User: The target is a bacterial four helix bundle protein.

Target sequence: MKTFRDLKVWQKAHQLVIGVYKITKKFPSEERFGLTSQIRRSAASIPTNIVEGFKRRSNKEFAYFLNIADSSLEETKYHLILALDLGNINQKEYDELDEICSEIGRMLCGLQAKLKANTVSST

Starting nanobody, numbered sequentially along the chain: QVQLQESGGGLVQPGGSLRLSCAASGSISSIFIMGWYRQTPGNQRELVATISSRGMTYYADSLKGRFTISRENAENTVYLQMNSLKPEDTAIYYCKYYIIGGDGRIKPYWGQGTQVTVSS

Computed backbone of the complex, before any changes:
Amino acid sequence: MKTFRDLKVWQKAHQLVIGVYKITKKFPSEERFGLTSQIRRSAASIPTNIVEGFKRRSNKEFAYFLNIADSSLEETKYHLILALDLGNINQKEYDELDEICSEIGRMLCGLQAKLKANTVSST
Amino acid sequence: QVQLQESGGGLVQPGGSLRLSCAASGSISSIFIMGWYRQTPGNQRELVATISSRGMTYYADSLKGRFTISRENAENTVYLQMNSLKPEDTAIYYCKYYIIGGDGRIKPYWGQGTQVTVSS
């Protein structure tokens, strides 16, 4: 891999951010500094932390940033459920973004497991 | 199969307090979100409060800090502490859990509801 753009997990995270920005454009103005801001921030944090971890020289540091990305993914999934329950998105919109979230989660889990196995001897 | 059971409802005077609880039983994998909803006659269920597995909370604006949600993970139980109760809080209160299935999808499960009545 030459750049973070070659990472499939980053590509999916980027797709999620675009999707979140598209669906939140239609949220009520009273959510501008509430749910809209919160979900956009948590979604954008996912690919940001993947990029930060990718730049690190050690697998341990990379895994650390992937854990932060995973936490941001959890927060994004929570905000998506809130958006659905508050009526800001419909079930179809939720299902599409939730599937992307699930794919990212599986990729993060697999990559973290690979990196953890490679760092066990460092103790 | 997942079953949710609410308790703690009842009749209370204005200004009073109640603590609702909801316990889950059955084959339960990972619970992602626990929440409380309420419904008055002729209206749709409205969100009251949610709490995530990591402790993130949301409250409906109409509550003005009178309600507190909490969870006990060891018992798969969620609580709603309701203080300074008003007649407009009269409703059937439902718990709802979002549980992560084997396919990684998050699925909702509803409780049966418990009546809260606030009257003088």

Expert: All structures here are models of the nanobody with its target, so every binding outcome is a prediction, not a measurement.

User: What happens with arginine in place of the nanobody's Ser30, isoleucine in place of Phe32, glutamate in place of Ile100 and threonine in place of Ile106?

Expert: This mutant is far more likely to bind, by the model, and becomes the parent sequence. Positions 30 in CDR1 and 100 in CDR3 previously had no steady contact. Now Arg30 forms salt bridges with the target's Asp70 and Glu74, and Glu100 with its Lys77. Ile32 keeps most of phenylalanine's packing, while Thr106 trades contact with target Ile81 for hydrogen bonds to Lys77 and, through its backbone, Asp98. Neighboring CDR3 residues gain hydrogen bonds too. Charge pairing plausibly helps, but no substitution can be credited alone.

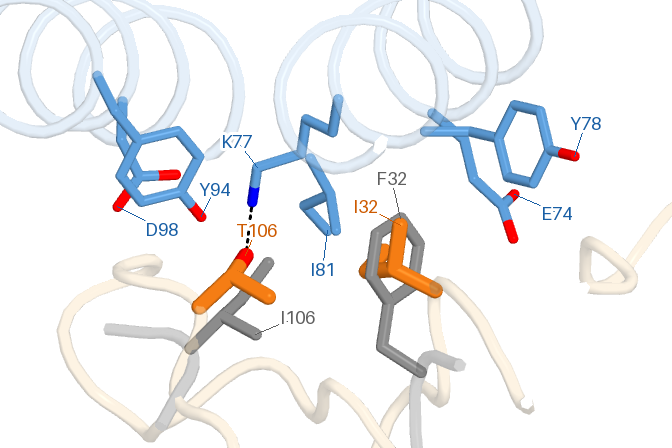
Isoleucine in place of Phe32 and threonine in place of Ile106 near target Lys77, Tyr78, Ile81 and Asp98, with old side chains gray, new ones orange and target residues blue. Only one of the repeated predictions is pictured each time, with dashes for its possible hydrogen bonds; the description keeps to bonds found in a majority of the models.

User: What about arginine in place of Ile33, asparagine in place of Arg54, aspartate in place of Tyr58 and asparagine in place of Arg105?

Expert: These are predicted to destabilize the complex greatly, and the nanobody cannot be placed reliably. In the parent, Ile33 rests against target Tyr78 and Ile81, Tyr58 covers target Leu82 and Leu86, and Arg105 pairs with target Asp95, Asp98 and Glu99. Putting charges on hydrophobic surfaces and removing salt bridges could both hurt.

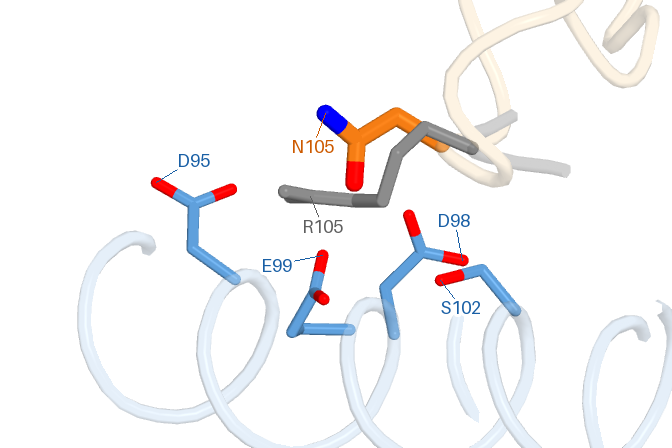
Asparagine in place of Arg105, overlaid on the parent's pose beside target Asp95, Asp98, Glu99 and Ser102.

User: And aspartate in place of Arg30, tyrosine in place of Met56, tryptophan in place of Tyr58 and asparagine in place of Gly104?

Expert: By the model, binding becomes much less likely. Asp30 loses arginine's salt bridges, and Tyr56 in CDR2 keeps methionine's contact with target Glu75 but not Tyr78. Trp58 still covers the same leucines, and Asn104 adds contacts around target Ser102. The lost charge pairing is a suspect, though the substitutions cannot be separated here.

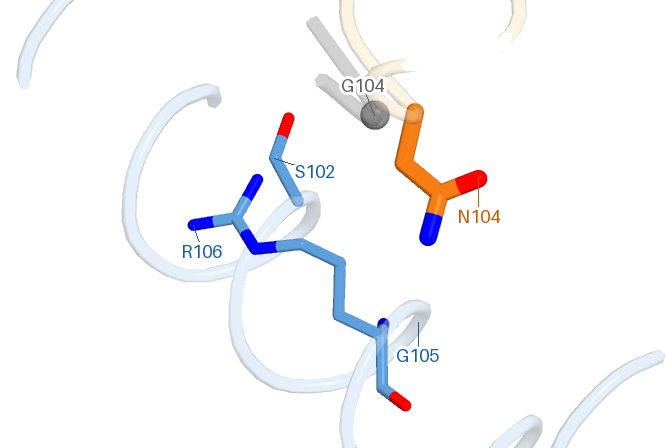
Asparagine in place of Gly104, with target Ser102, Gly105 and Arg106.

User: How does serine in place of Arg30 fare with phenylalanine in place of Met56?

Expert: The pair is predicted to destabilize the complex severely. Phe56 touches target Glu75 and Tyr78 as methionine does, but Ser30 has no lasting contact with the acidic patch. The nanobody's Arg105 also lets go of target Asp95. Suspicion again falls on losing Arg30, without clearing phenylalanine.

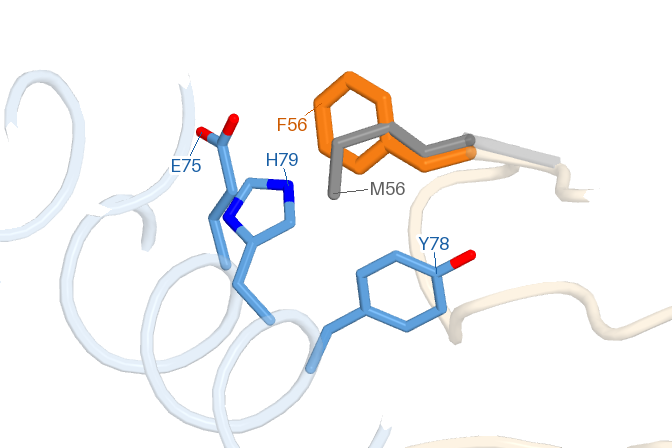
Phenylalanine in place of Met56, with target Glu75, Tyr78 and His79.

User: What about glutamine in place of Gly101 and aspartate in place of Thr106, both in CDR3?

Expert: The model makes this mutant more likely to bind, and it becomes the parent sequence. Asp106 turns threonine's hydrogen bond with target Lys77 into a salt bridge, although it sits near the like-charged target Asp98. Gln101, like glycine, makes no steady contact. The salt bridge is the more visible explanation, but glutamine could affect the loop's shape.

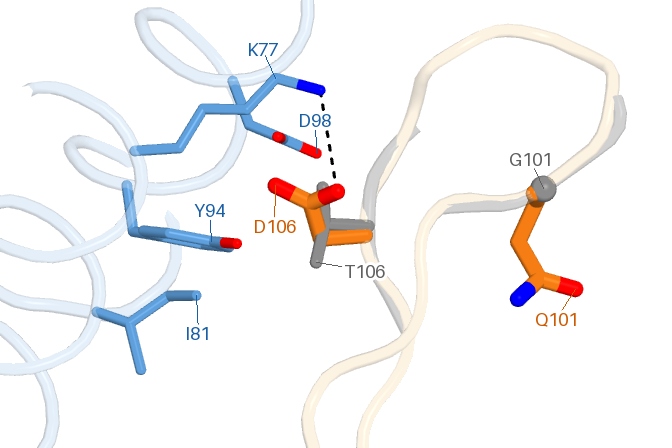
Aspartate in place of Thr106 and glutamine in place of Gly101, with target Lys77, Ile81, Tyr94 and Asp98.

User: In CDR2, what do asparagine in place of Thr50 and methionine in place of Ser53 do?

Expert: Predicted stability is about unchanged, so the parent stays. Asn50 preserves threonine's hydrogen bond and packing with target Tyr78. Met53 gives up serine's hydrogen bond to target Glu74, but the nanobody's Arg54 gains a salt bridge there, perhaps compensating.

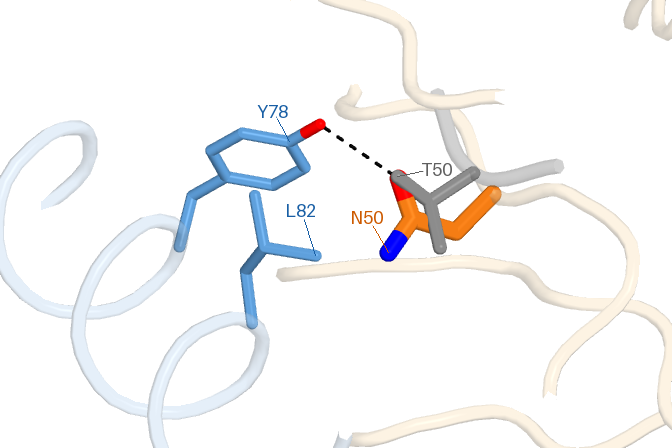
Asparagine in place of Thr50, with target Tyr78 and Leu82.

User: And asparagine in place of Met56 alone?

Expert: That mutant is less likely to bind, by the model. Methionine lies across target Glu75, Tyr78 and His79, whereas asparagine only grazes Tyr78. It probably loses that packing without gaining a polar partner in return.

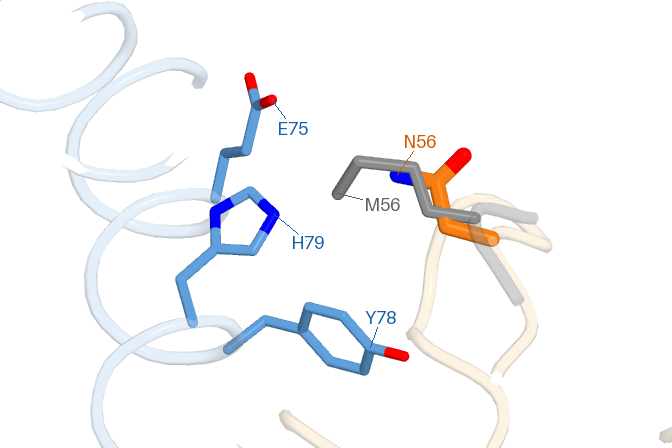
Asparagine in place of Met56, with target Glu75, Tyr78 and His79.

User: What does aspartate in place of Arg30 do by itself?

Expert: It is predicted to destabilize the complex sharply. The salt bridges to target Asp70 and Glu74 disappear, and the nanobody's nearby Ile32 loses contact with target Lys77 and Tyr78. This isolates position 30: a long, positive side chain suits the acidic patch far better than a short, negative one. Since serine also appears in a much poorer mutant, lost attraction may matter beyond any repulsion.

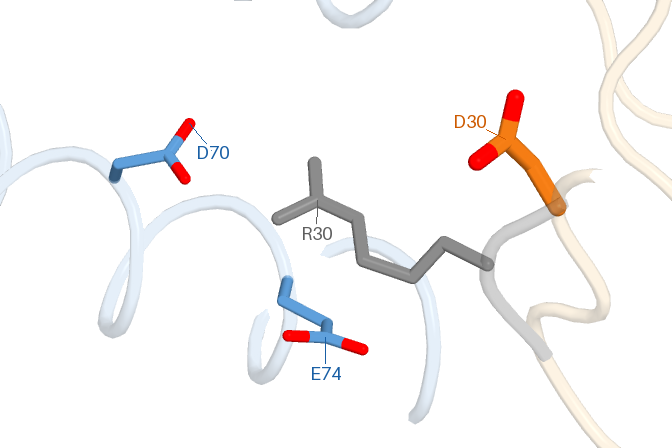
Aspartate in place of Arg30, with target Asp70 and Glu74.

User: What about tryptophan in place of both Ile33 and Ile51, and arginine in place of both Lys96 and Asp106?

Expert: Binding is far less likely, by the model, and no dependable arrangement emerges. Arg106 would put a positive charge where aspartate pairs with target Lys77. Tryptophan might crowd Ile33's spot against target Tyr78 and Ile81, and Arg96 might disturb lysine's salt bridge with target Asp85. These remain guesses from the parent's structure.

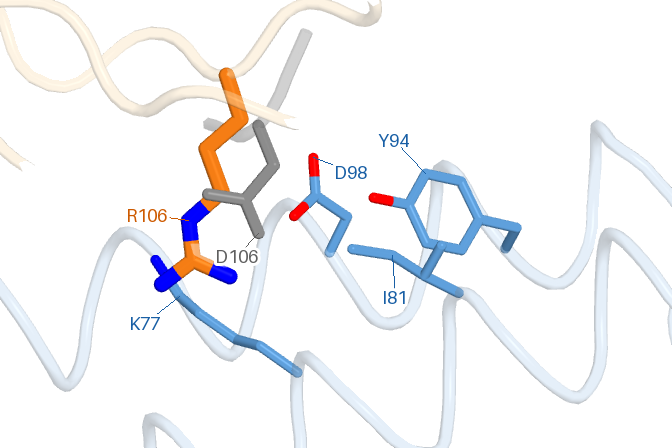
Arginine in place of Asp106, overlaid on the parent's pose near target Lys77, Ile81, Tyr94 and Asp98.

User: And tryptophan in place of Thr50 with lysine in place of Arg54?

Expert: A large destabilization is predicted, with the nanobody's placement uncertain. Thr50 sits against target Tyr78 and hydrogen-bonds to it, whereas Arg54 only brushes target Ser71. Asparagine is tolerated at position 50, so tryptophan's bulk is the likelier problem, though it is not tested alone.

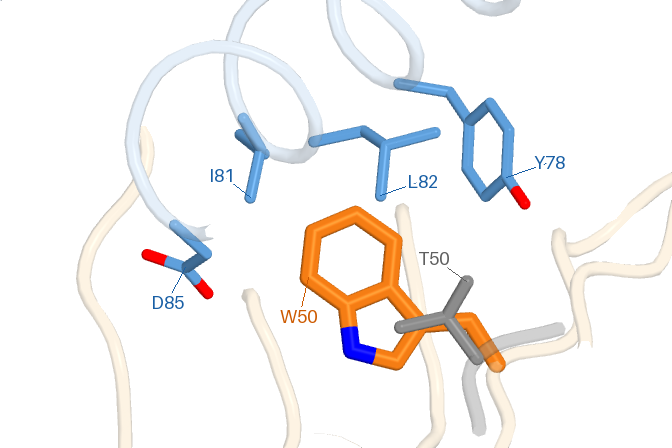
Tryptophan in place of Thr50, with target Tyr78, Ile81, Leu82 and Asp85.

User: What happens with leucine in place of Ile33?

Expert: Leucine is predicted to stabilize the complex, and this mutant becomes the parent sequence. Both side chains meet target Tyr78 and Ile81, so the contacts do not explain the gain. Leucine branches farther from the backbone and may fit this hydrophobic surface more comfortably.

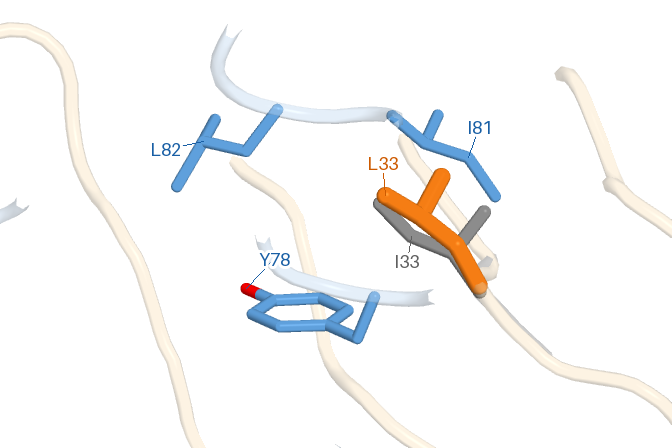
Leucine in place of Ile33, with target Tyr78, Ile81 and Leu82.

User: How about methionine in place of Leu33, tryptophan in place of Ile51, leucine in place of Ser52 and asparagine in place of Gly104?

Expert: The model finds this mutant much less likely to bind and cannot settle its position. In the parent, Leu33 and Ser52 lie against target Tyr78, Ile51 skims it, and Gly104's backbone hydrogen-bonds to target Lys77. Larger side chains at 51 and 52 could crowd the tyrosine, but the cause is unresolved.

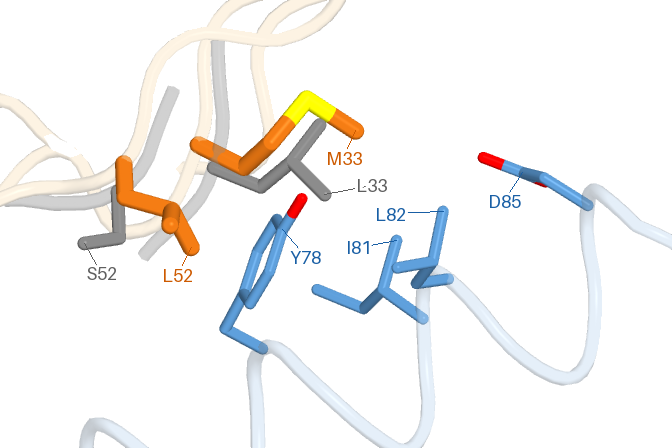
Methionine in place of Leu33 and leucine in place of Ser52, with target Tyr78, Ile81, Leu82 and Asp85.

User: And leucine in place of Tyr58 with glutamine in place of Asp106?

Expert: Together they are predicted to destabilize the complex. Leu58 keeps contact with target Leu82 but exchanges Leu86 for the target's Phe33. Neutral Gln106 loses the salt bridge to target Lys77, and the nanobody's Gly104 loses its backbone hydrogen bond to that lysine. Either substitution could be responsible.

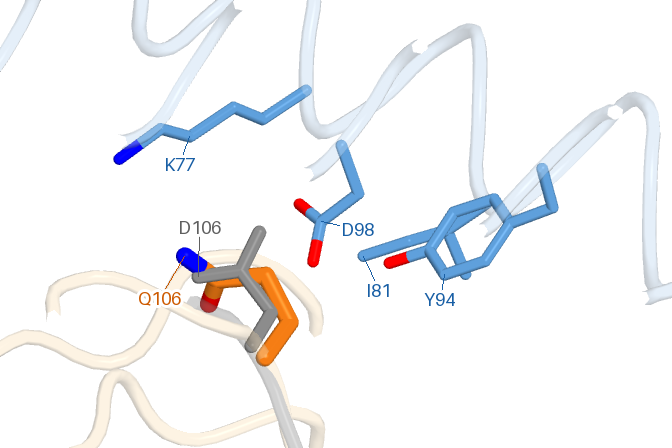
Glutamine in place of Asp106, with target Lys77, Ile81, Tyr94 and Asp98.

User: What about lysine in place of Glu100?

Expert: Reversing this charge makes binding less likely, by the model. Glutamate's salt bridge with target Lys77 gives way to a glancing contact, and the nanobody's Arg30 also loses its bridge to target Asp70. A negative side chain appears better suited to facing that lysine.

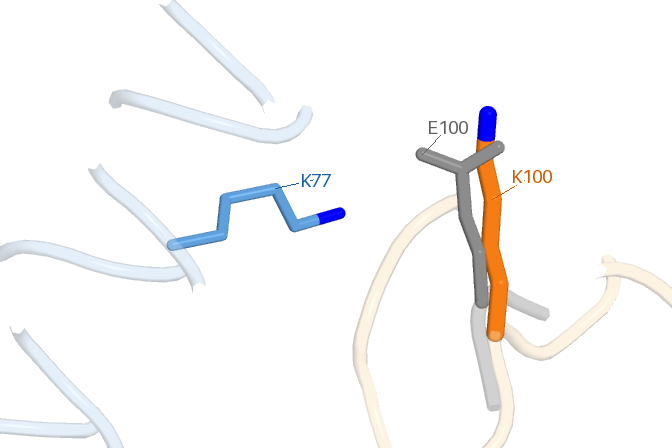
Lysine in place of Glu100, with target Lys77.

User: How does threonine in place of Leu33 do with tyrosine in place of Ile51?

Expert: The prediction is a less stable complex. Thr33 still meets target Tyr78 and Ile81, and position 51 remains marginal. However, the nanobody's Thr50 stops packing against target Tyr78, and its Met56 leaves target His79. Polar threonine may suit the patch less well, or tyrosine may shift CDR2.

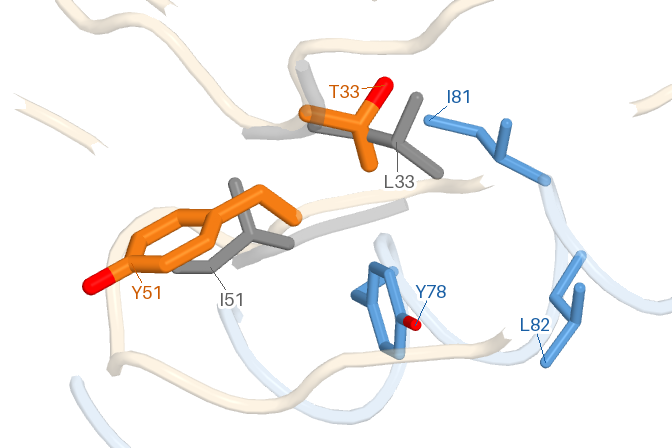
Threonine in place of Leu33 and tyrosine in place of Ile51, with target Tyr78, Ile81 and Leu82.

User: What about alanine in place of Leu33, asparagine in place of Asp103, phenylalanine in place of Gly104 and threonine in place of Asp106?

Expert: This mutant is about as likely to bind as the parent, by the model, and is not carried forward. Ala33 loses target Ile81, Thr106 reduces the salt bridge with target Lys77 to a hydrogen bond, and Asn103 keeps the backbone bond to target Arg106. Phe104 gains packing against the target's Ser102, Gly105, Arg106 and Cys109, which may offset the losses.

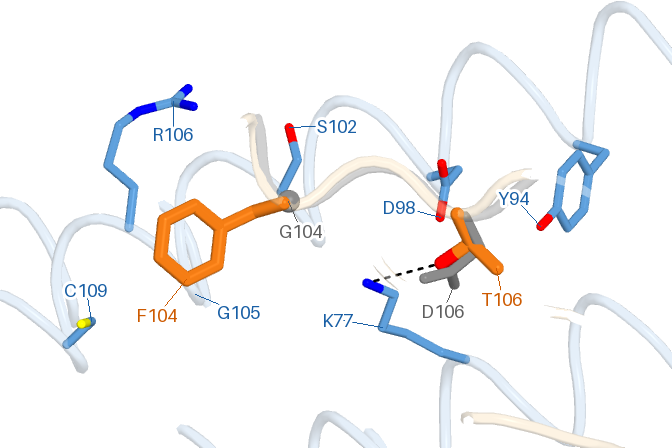
Threonine in place of Asp106 and phenylalanine in place of Gly104, with target Lys77, Asp98, Ser102, Gly105, Arg106 and Cys109.

User: And serine in place of Met56?

Expert: Predicted stability hardly changes, and the parent stays. Methionine's packing is lost, but Ser56 hydrogen-bonds to target Glu75, and the nanobody's Ser52 and Arg54 also engage that glutamate. These replacement contacts may be what asparagine lacks.

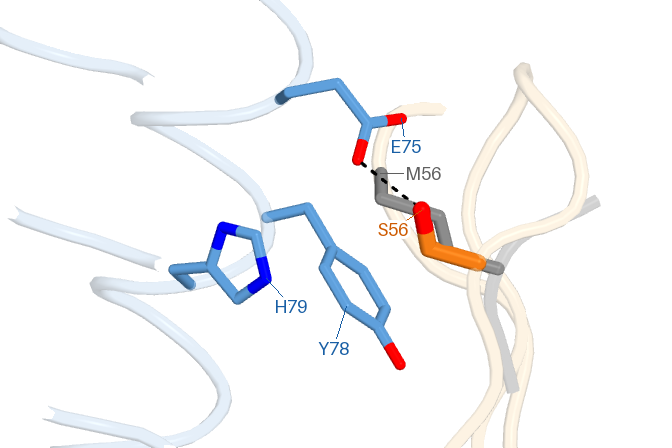
Serine in place of Met56, with target Glu75, Tyr78 and His79.

User: What about glutamate in place of Met56?

Expert: By the model, binding is neither more nor less likely. Glutamate retains contact with target Tyr78 and His79 and adds a hydrogen bond to the histidine, possibly balancing repulsion from target Glu75. Methionine stays.

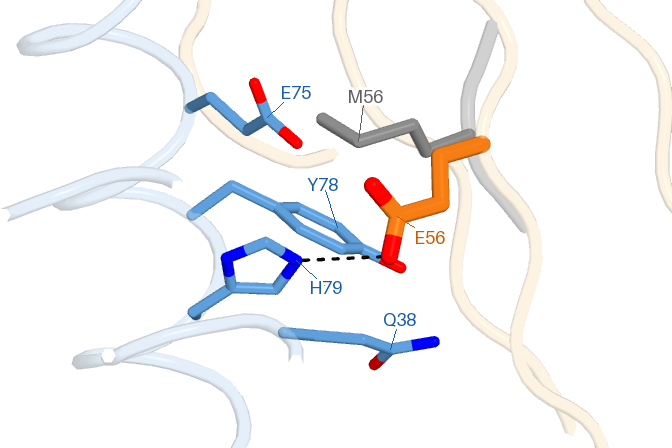
Glutamate in place of Met56, with target Gln38, Glu75, Tyr78 and His79.

User: Which design is best overall?

Expert: It is the parent sequence carrying Arg30, Ile32, Leu33, Glu100, Gln101 and Asp106. Its interface is modeled with confidence, and it is predicted to be far more likely to bind than the starting nanobody.

Final sequence: QVQLQESGGGLVQPGGSLRLSCAASGSISRIILMGWYRQTPGNQRELVATISSRGMTYYADSLKGRFTISRENAENTVYLQMNSLKPEDTAIYYCKYYIEQGDGRDKPYWGQGTQVTVSS

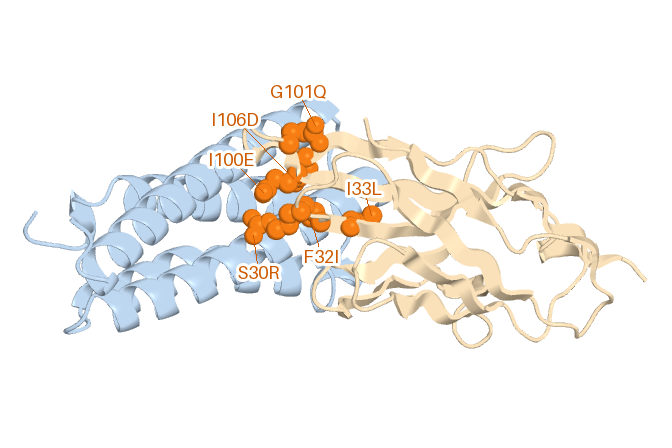
The whole final complex, with the target pale blue, the nanobody pale orange and side chains that differ from the start as orange spheres.

User: What does this target want from a binder?

Expert: The predictions favor a close-fitting hydrophobic center bordered by matched charges. The clearest preference is arginine at nanobody position 30, facing target Asp70 and Glu74. Target Lys77 favors acidic partners: glutamate at 100 and, less certainly, aspartate at 106. The nanobody's Arg105 pairs with target Asp98 and Glu99, and its Lys96 and framework Tyr37 engage target Asp85, though none of these is tested alone.

At the center, target Tyr78 and Ile81 suit medium aliphatic side chains, with isoleucine at nanobody position 32 and preferably leucine at 33. Modest polar residues at 50 and 52 sit against that tyrosine, while the nanobody's Tyr58 covers target Leu82 and Leu86. Position 56 accepts methionine, serine or glutamate, apparently needing either packing or a hydrogen bond.

The predictions argue against losing Arg30, putting a positive charge opposite target Lys77, and using asparagine at 56. They also discourage bulky side chains at nanobody positions 50 to 52 and charged or very large ones at 33, although that evidence comes only from combined substitutions.